The surface that this binder covered was a small patch of strands and loops on an ester cyclase from Burkholderiales. It offered exposed backbone for hydrogen bonding, small side chains to pack against, and a neighbouring arginine and lysine, both positively charged.

The target sequence was: MWHTFEQVLRPALSGLRVELHEQLCDGDKVTTRKTIHGVHTGTLAGIAATGRKVAIDAIDIVRVRDGRYVEHWGLNTLQATLAGLRT

The binder, a nanobody, began as: EVQLVESGGGVVQPGGSLRLSCVASRINFRKADMAWYRQTPGNQRDWLATIFSDGKPVYADSVKGRFTVSRDNAKNTVYLQMNSLRPEDTALYYCRDNTNGYWGQGTLVTVSS

Predicted complex (target, then binder):
Amino acid sequence: MWHTFEQVLRPALSGLRVELHEQLCDGDKVTTRKTIHGVHTGTLAGIAATGRKVAIDAIDIVRVRDGRYVEHWGLNTLQATLAGLRT
Amino acid sequence: EVQLVESGGGVVQPGGSLRLSCVASRINFRKADMAWYRQTPGNQRDWLATIFSDGKPVYADSVKGRFTVSRDNAKNTVYLQMNSLRPEDTALYYCRDNTNGYWGQGTLVTVSS
């Protein structure tokens, strides 16, 4: 069992909203390009709340078999966001 | 030069109220997300509230229901109304332009009987 990237972020972000830019399918793989928006109101990776808006870009590729997600690959801009929150 | 100047701090009894003001100069205030923080000796500054440029507020859980942030764009001023004050609210209170990273000098609030 795994959680989506945005669900892992939810305790730290108020008003969490996922902006879907595109989804592409090729065989049993689905690629999603998205931006996760929110306000930093909870502790995020050890950084205390700042009340600042954040926008985290992500690309996820999932493989679906028998109606289940069986593989996941992803890249995101979380580390760049964290660096910005420290300033 | 950018300046953020807080005022309205003072000494108040527990259960009392204070209204803080922060006047900003030489910033694009209408586009700035403005925030309040506080700090006690030996600790990091704690975020309390943000008022976004569109006028929507957000609050830290520790102050929800007691503090209200607001802004007056005509006066380049952000306010913090503090009600039901407690001794643990004693701190130096700072205004911050969260968009551009500028800090005020702070105004002291002391809650003591």

All structures here were predicted, and the binding outcomes were computed from them rather than measured. Residues are numbered sequentially along each chain, not by an antibody scheme.

At the start, binder Tyr37 and Asn98 hydrogen-bonded to the backbone of target Thr50, and the binder's own Thr50 to that of target Gly51. Framework Trp47 lay across target Thr41, Ala49, Thr50 and Gly51, while Phe52 in the binder's CDR2 loop rested on target Val39 and Lys53. In CDR3, Asn98 leaned on target Arg52, and Arg96 sat near that like charge while bonding to the backbone of target Thr87. Each step mutated the incumbent, the best design so far.

Step 1 changed aspartate 33 to alanine in CDR1, and the predicted verdict was severe impairment. The aspartate had only grazed target Lys53, and alanine made no lasting contact. Losing a negative charge near the lysine may have mattered, although so light a contact hardly explained so large a fall.

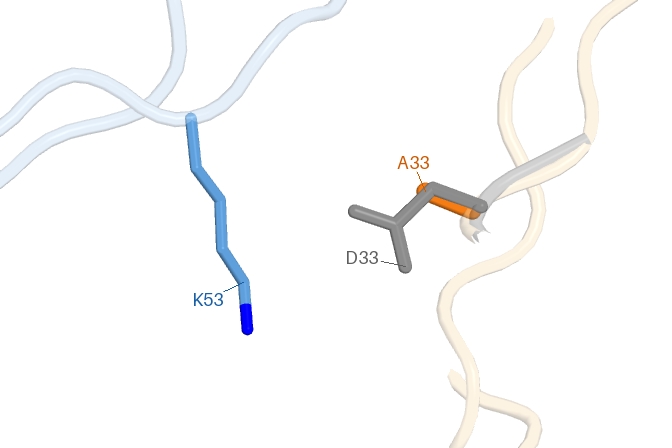
Aspartate 33 to alanine is shown near target Lys53, with the old side chain gray, the new one orange and the target blue. In every panel, a dashed line is a polar contact in that particular model; the text goes by what most predictions agree on, which may be fewer bonds.

When the binder took on aspartate 33 to leucine and asparagine 100 to leucine in step 2, its modelled engagement was greatly impaired. No reliable pose emerged. Binder Asn100, in CDR3, had held no steady contact, so suspicion fell on position 33, though the mutations were not separated.

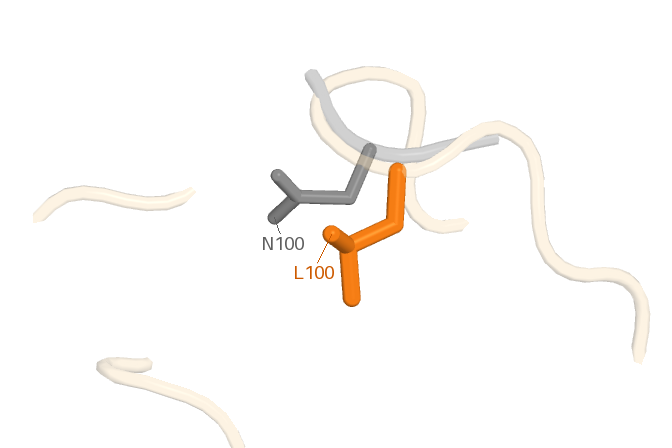
Asparagine 100 to leucine is overlaid on the earlier pose, with no target residue close enough to draw.

Step 3, phenylalanine 52 to leucine, gave a variant predicted to associate more readily, and it became the incumbent. Leucine kept the packing on target Val39 but left Lys53. Binder Asn98 gained a hydrogen bond to the backbone of target Gly51, and binder Arg96 lost its bond to target Thr87. The smaller side chain may have let the binder settle differently, since its Asp33 now formed a salt bridge with target Lys53.

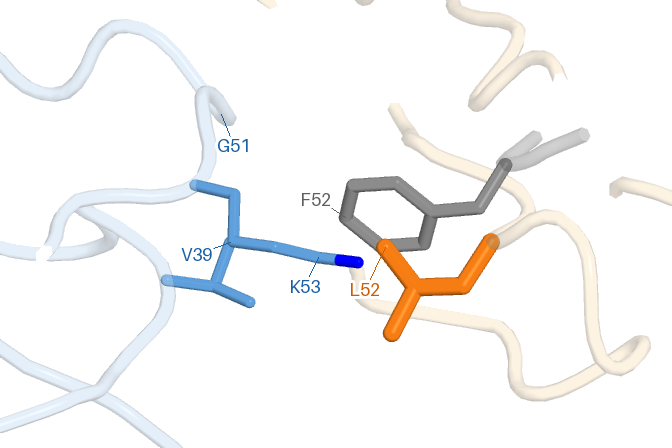
Phenylalanine 52 to leucine is shown with target Val39, Gly51 and Lys53.

Computed affinity following arginine 96 to lysine, in step 4, turned out lower. Lysine still placed a positive charge beside target Arg52. Binder Leu52 moved from target Val39 to Lys53, and binder Asn98 gained a bond to the backbone of target Thr50. These exchanges did not clearly explain the loss.

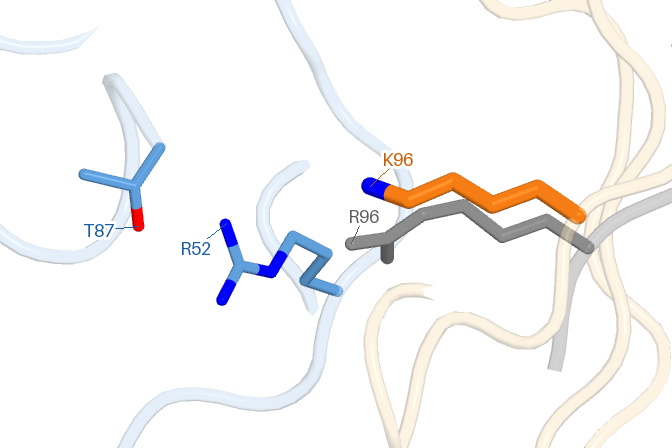
Arginine 96 to lysine is shown with target Arg52 and Thr87.

The threonine 50 to tyrosine form, in step 5, was predicted to grip far less tightly. This CDR2 threonine had bonded to the backbone of target Gly51, and the variant could not be placed with confidence. A bulky ring probably did not fit where a short side chain had reached the backbone.

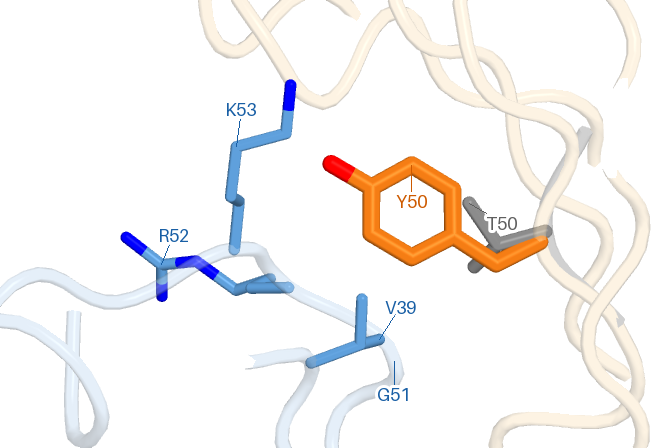
Threonine 50 to tyrosine is overlaid on the earlier pose, beside target Val39, Gly51, Arg52 and Lys53.

Step 6 introduced threonine 50 to glutamate and asparagine 98 to lysine, and the computed verdict was severe impairment. Both original residues had bonded to the backbone of target Gly51. Their longer, charged replacements presumably suited that close approach poorly, but there was no dependable pose to inspect.

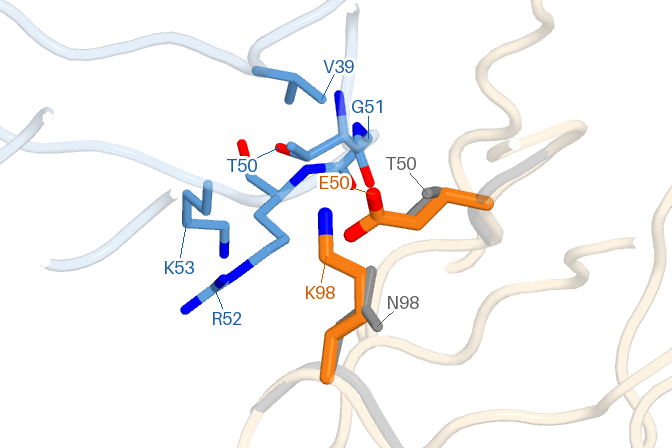
Threonine 50 to glutamate and asparagine 98 to lysine are overlaid on the earlier pose, near target Val39 and Thr50 through Lys53.

With aspartate 54 to asparagine and asparagine 98 to aspartate in step 7, engagement was expected to be much weaker. The pose was uncertain. Binder Asp54, in CDR2, had made no stable contact, whereas binder Asn98 had bonded to target Gly51. An aspartate side chain cannot ordinarily donate a hydrogen bond, which may have contributed.

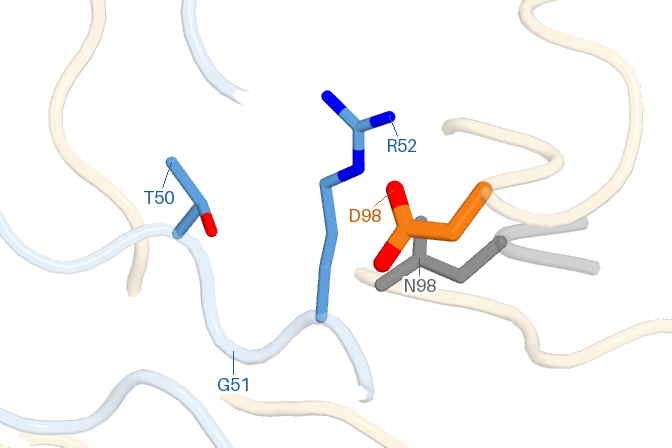
Asparagine 98 to aspartate is shown with target Thr50, Gly51 and Arg52.

In step 8, the variant carrying threonine 50 to arginine and leucine 52 to lysine was predicted to associate far less readily. The replaced residues had supplied a bond to target Gly51 and packing on target Val39, and no convincing pose remained. Two added positive charges near target Arg52 and Lys53 plausibly brought repulsion.

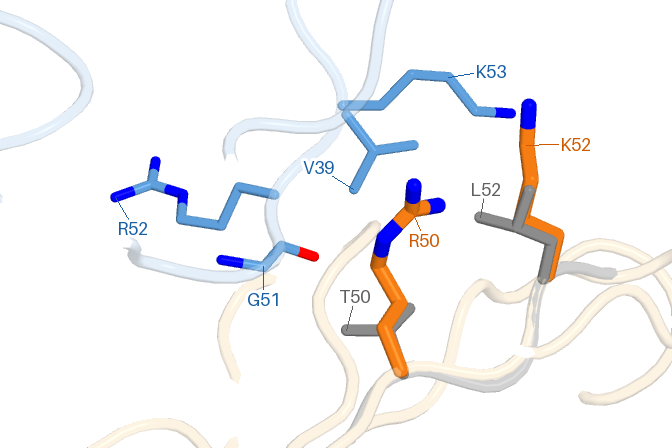
Threonine 50 to arginine and leucine 52 to lysine are overlaid on the earlier pose, beside target Val39, Gly51, Arg52 and Lys53.

Modelled affinity after asparagine 98 to alanine, in step 9, came out lower. The bond to the backbone of target Gly51 disappeared, and alanine merely brushed target Arg52. This single mutation suggested that the amide did useful work.

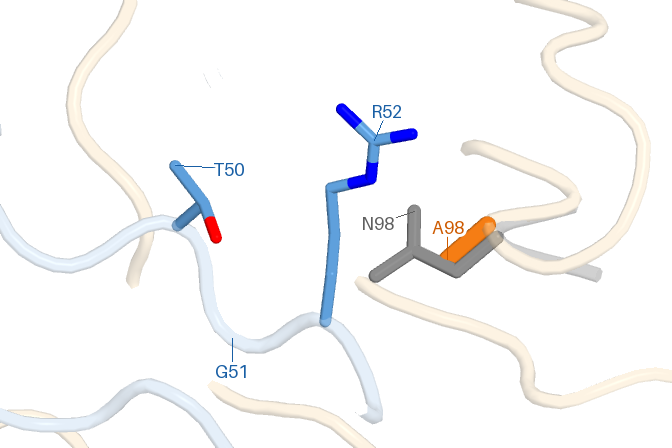
Asparagine 98 to alanine is shown with target Thr50, Gly51 and Arg52.

The form with aspartate 33 to glutamate and leucine 52 to phenylalanine, in step 10, had a looser predicted grip. Glutamate kept the charge but packed against target Lys53 without the salt bridge. Phenylalanine again covered target Val39 and Lys53, binder Arg96 regained target Thr87, and binder Asn98 lost target Gly51. Undoing step 3 could itself have explained the decline.

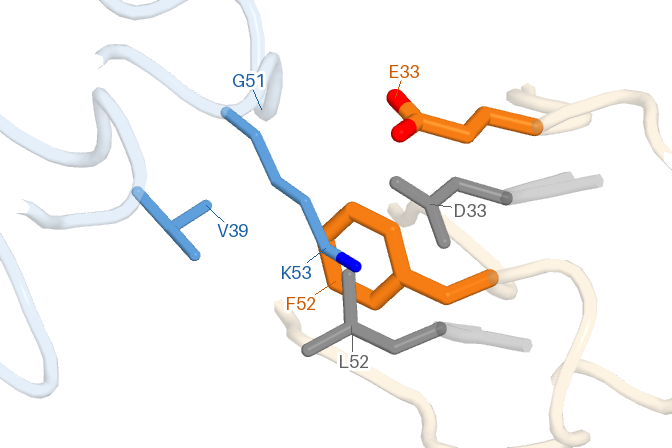
Aspartate 33 to glutamate and leucine 52 to phenylalanine are shown with target Val39, Gly51 and Lys53.

Step 11 introduced aspartate 33 to tryptophan, and the predicted verdict was a large impairment. Tryptophan could not form the salt bridge to target Lys53, and no trustworthy pose was found. Its double ring may also have been hard to accommodate.

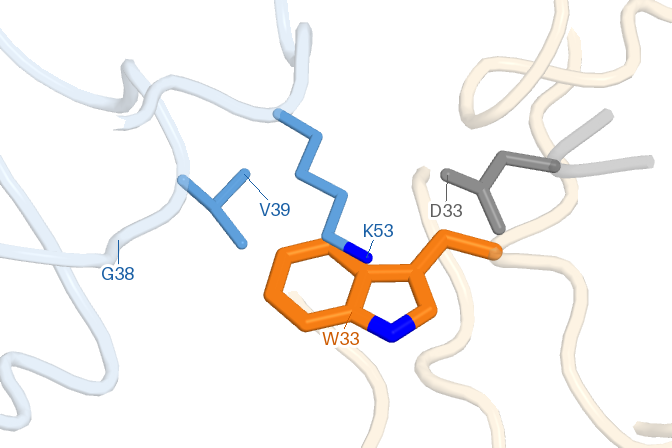
Aspartate 33 to tryptophan is shown with target Gly38, Val39 and Lys53.

When the binder took on lysine 31 to leucine and leucine 52 to phenylalanine in step 12, computed engagement was impaired. Neither residue at CDR1 position 31 held the target steadily. As in step 10, phenylalanine lay on target Val39 and Lys53, the Arg96 bond to target Thr87 returned, and the Asn98 bond to target Gly51 vanished. That repetition pointed to phenylalanine as the likelier cause.

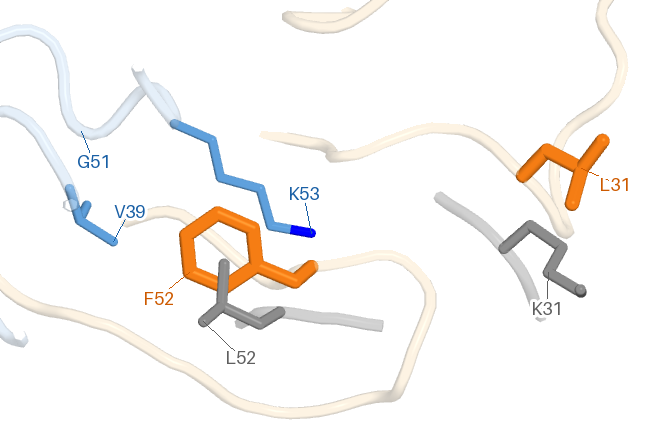
Lysine 31 to leucine and leucine 52 to phenylalanine are shown with target Val39, Gly51 and Lys53.

The aspartate 33 to glycine variant of step 13 was expected to associate far less readily. The salt bridge to target Lys53 was gone, glycine found no lasting contact, and the binder adopted a different pose. As with alanine, nothing replaced the lost side chain, and glycine may also have loosened the loop.

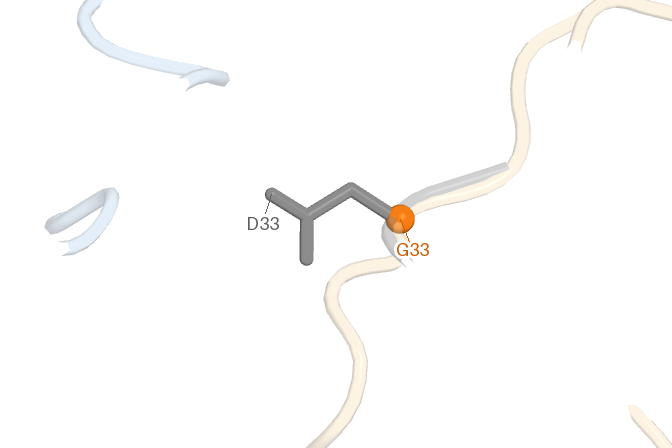
Aspartate 33 to glycine is shown with the old binder overlaid on the new pose and no target residue close enough to draw.

Predicted affinity following aspartate 33 to asparagine and leucine 52 to valine, in step 14, was much lower. One mutation removed the charge facing target Lys53, and the other shortened the side chain on target Val39. The pose was unreliable, and the blame could not be divided.

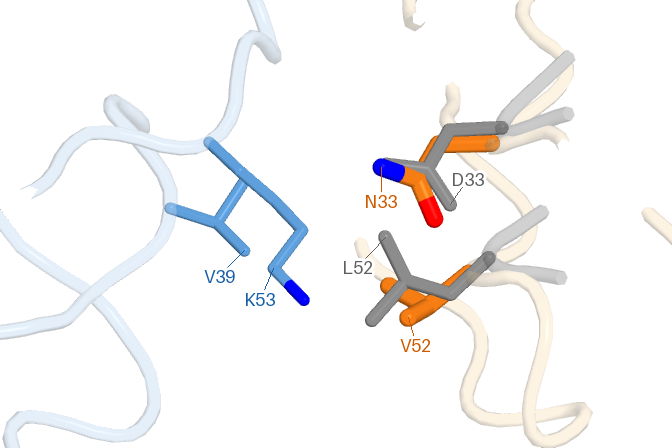
Aspartate 33 to asparagine and leucine 52 to valine are shown with target Val39 and Lys53.

Step 15 combined aspartate 33 to glutamine with asparagine 98 to tyrosine, and the modelled grip was far weaker. Glutamine traded the salt bridge for a bond to the backbone of target Lys53. Tyrosine bonded to the backbone of target Thr50 and packed against it and Arg52. Binder Tyr37 lost its bond to target Thr50, while binder Trp47 gained one and left target Thr41. Binder Thr50 switched its bond from target Gly51 to target Thr50. The new contacts apparently failed to repay this disturbance of the core.

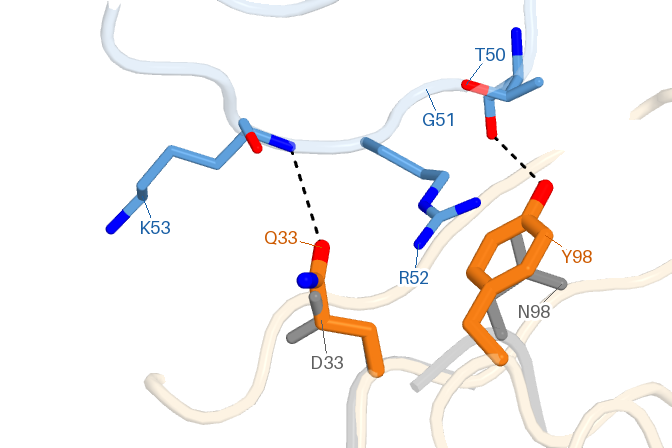
Aspartate 33 to glutamine and asparagine 98 to tyrosine are shown near target Thr50 through Lys53, with the old binder overlaid on the new pose.

Step 16 introduced asparagine 98 to tyrosine alone, and the computed verdict was impairment. Tyrosine again engaged target Thr50 and Arg52 in place of Gly51, and binder Leu52 slid from target Val39 to Lys53. The milder loss implied that glutamine 33 had added to the damage in step 15.

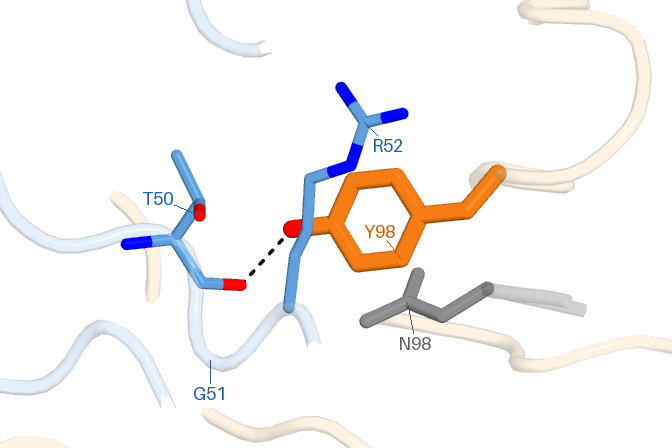
Asparagine 98 to tyrosine is shown with target Thr50, Gly51 and Arg52.

When the binder took on aspartate 33 to tyrosine and valine 58 to phenylalanine in step 17, predicted engagement was enhanced, and this variant became the incumbent. Tyrosine gave up the salt bridge but packed against target Arg52 and Lys53 and bonded to the lysine's backbone. In CDR2, valine had only skimmed target Ser14, Val39 and Thr41, whereas phenylalanine pressed on all three. Binder Leu52 shifted from target Val39 to Lys53. One ring plausibly suited the long, basic side chains while the other filled a gap, but neither mutation was tested alone.

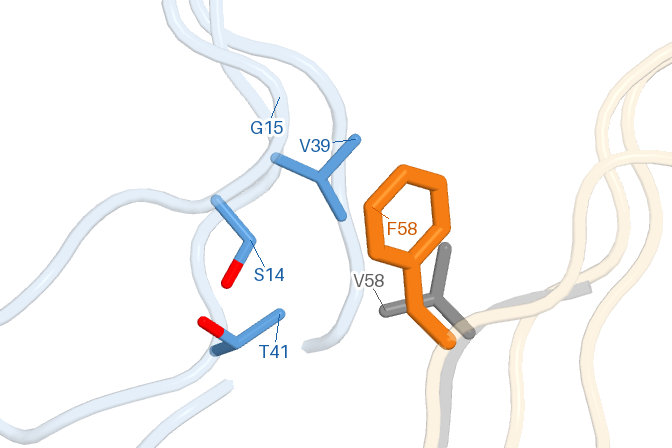
Valine 58 to phenylalanine is shown with target Ser14, Gly15, Val39 and Thr41.

Step 18 paired leucine 52 to phenylalanine with arginine 96 to histidine, and the variant was predicted to associate far less readily. Phenylalanine added packing on target Val39, but histidine made no steady contact and binder Tyr33 lost target Arg52. Relieving the like-charge pairing did not rescue this combination, and each mutation's share remained unclear.

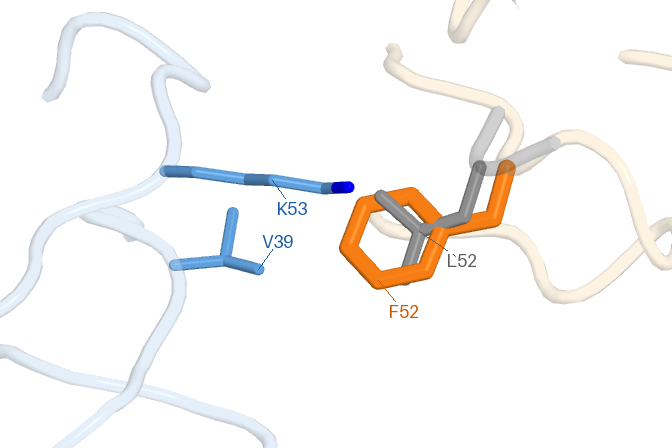
Leucine 52 to phenylalanine is shown with target Val39 and Lys53.

The best design overall came from step 17 and carried aspartate 33 to tyrosine, phenylalanine 52 to leucine and valine 58 to phenylalanine. It was predicted to bind better than the start, with moderate confidence in the interface.

Its sequence was: EVQLVESGGGVVQPGGSLRLSCVASRINFRKAYMAWYRQTPGNQRDWLATILSDGKPFYADSVKGRFTVSRDNAKNTVYLQMNSLRPEDTALYYCRDNTNGYWGQGTLVTVSS

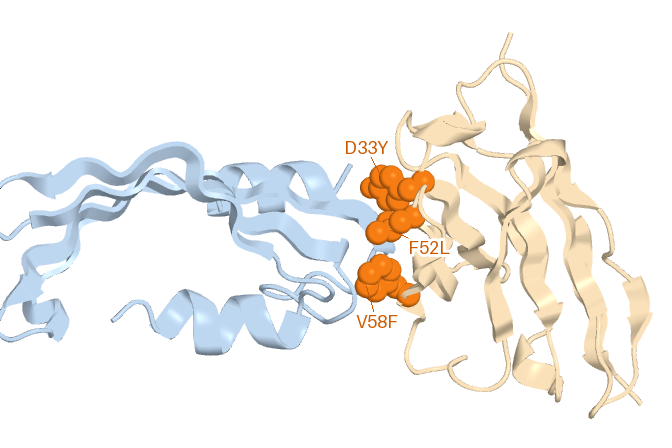
The whole final complex is shown with the target pale blue, the binder pale orange and the side chains that differ from the start as orange spheres.

The predictions favored a binder that held the backbone of target Thr50 and Gly51. Binder Tyr37 and Trp47, never varied, supplied a hydrogen bond and broad packing there. Binder positions 50 and 98 did best with short, neutral, polar threonine and asparagine, and every variant with a bulky or charged residue at either fared worse.

Around that core, the predictions favored leucine over phenylalanine at binder position 52, and Tyr33 together with Phe58 to cover target Arg52 and Lys53 and the patch at Ser14, Val39 and Thr41. They also favored keeping binder Arg96, despite its like-charged neighbour. They disfavored stripping binder position 33 to alanine or glycine, or filling it with tryptophan, and its aspartate was bettered only when tyrosine arrived alongside Phe58.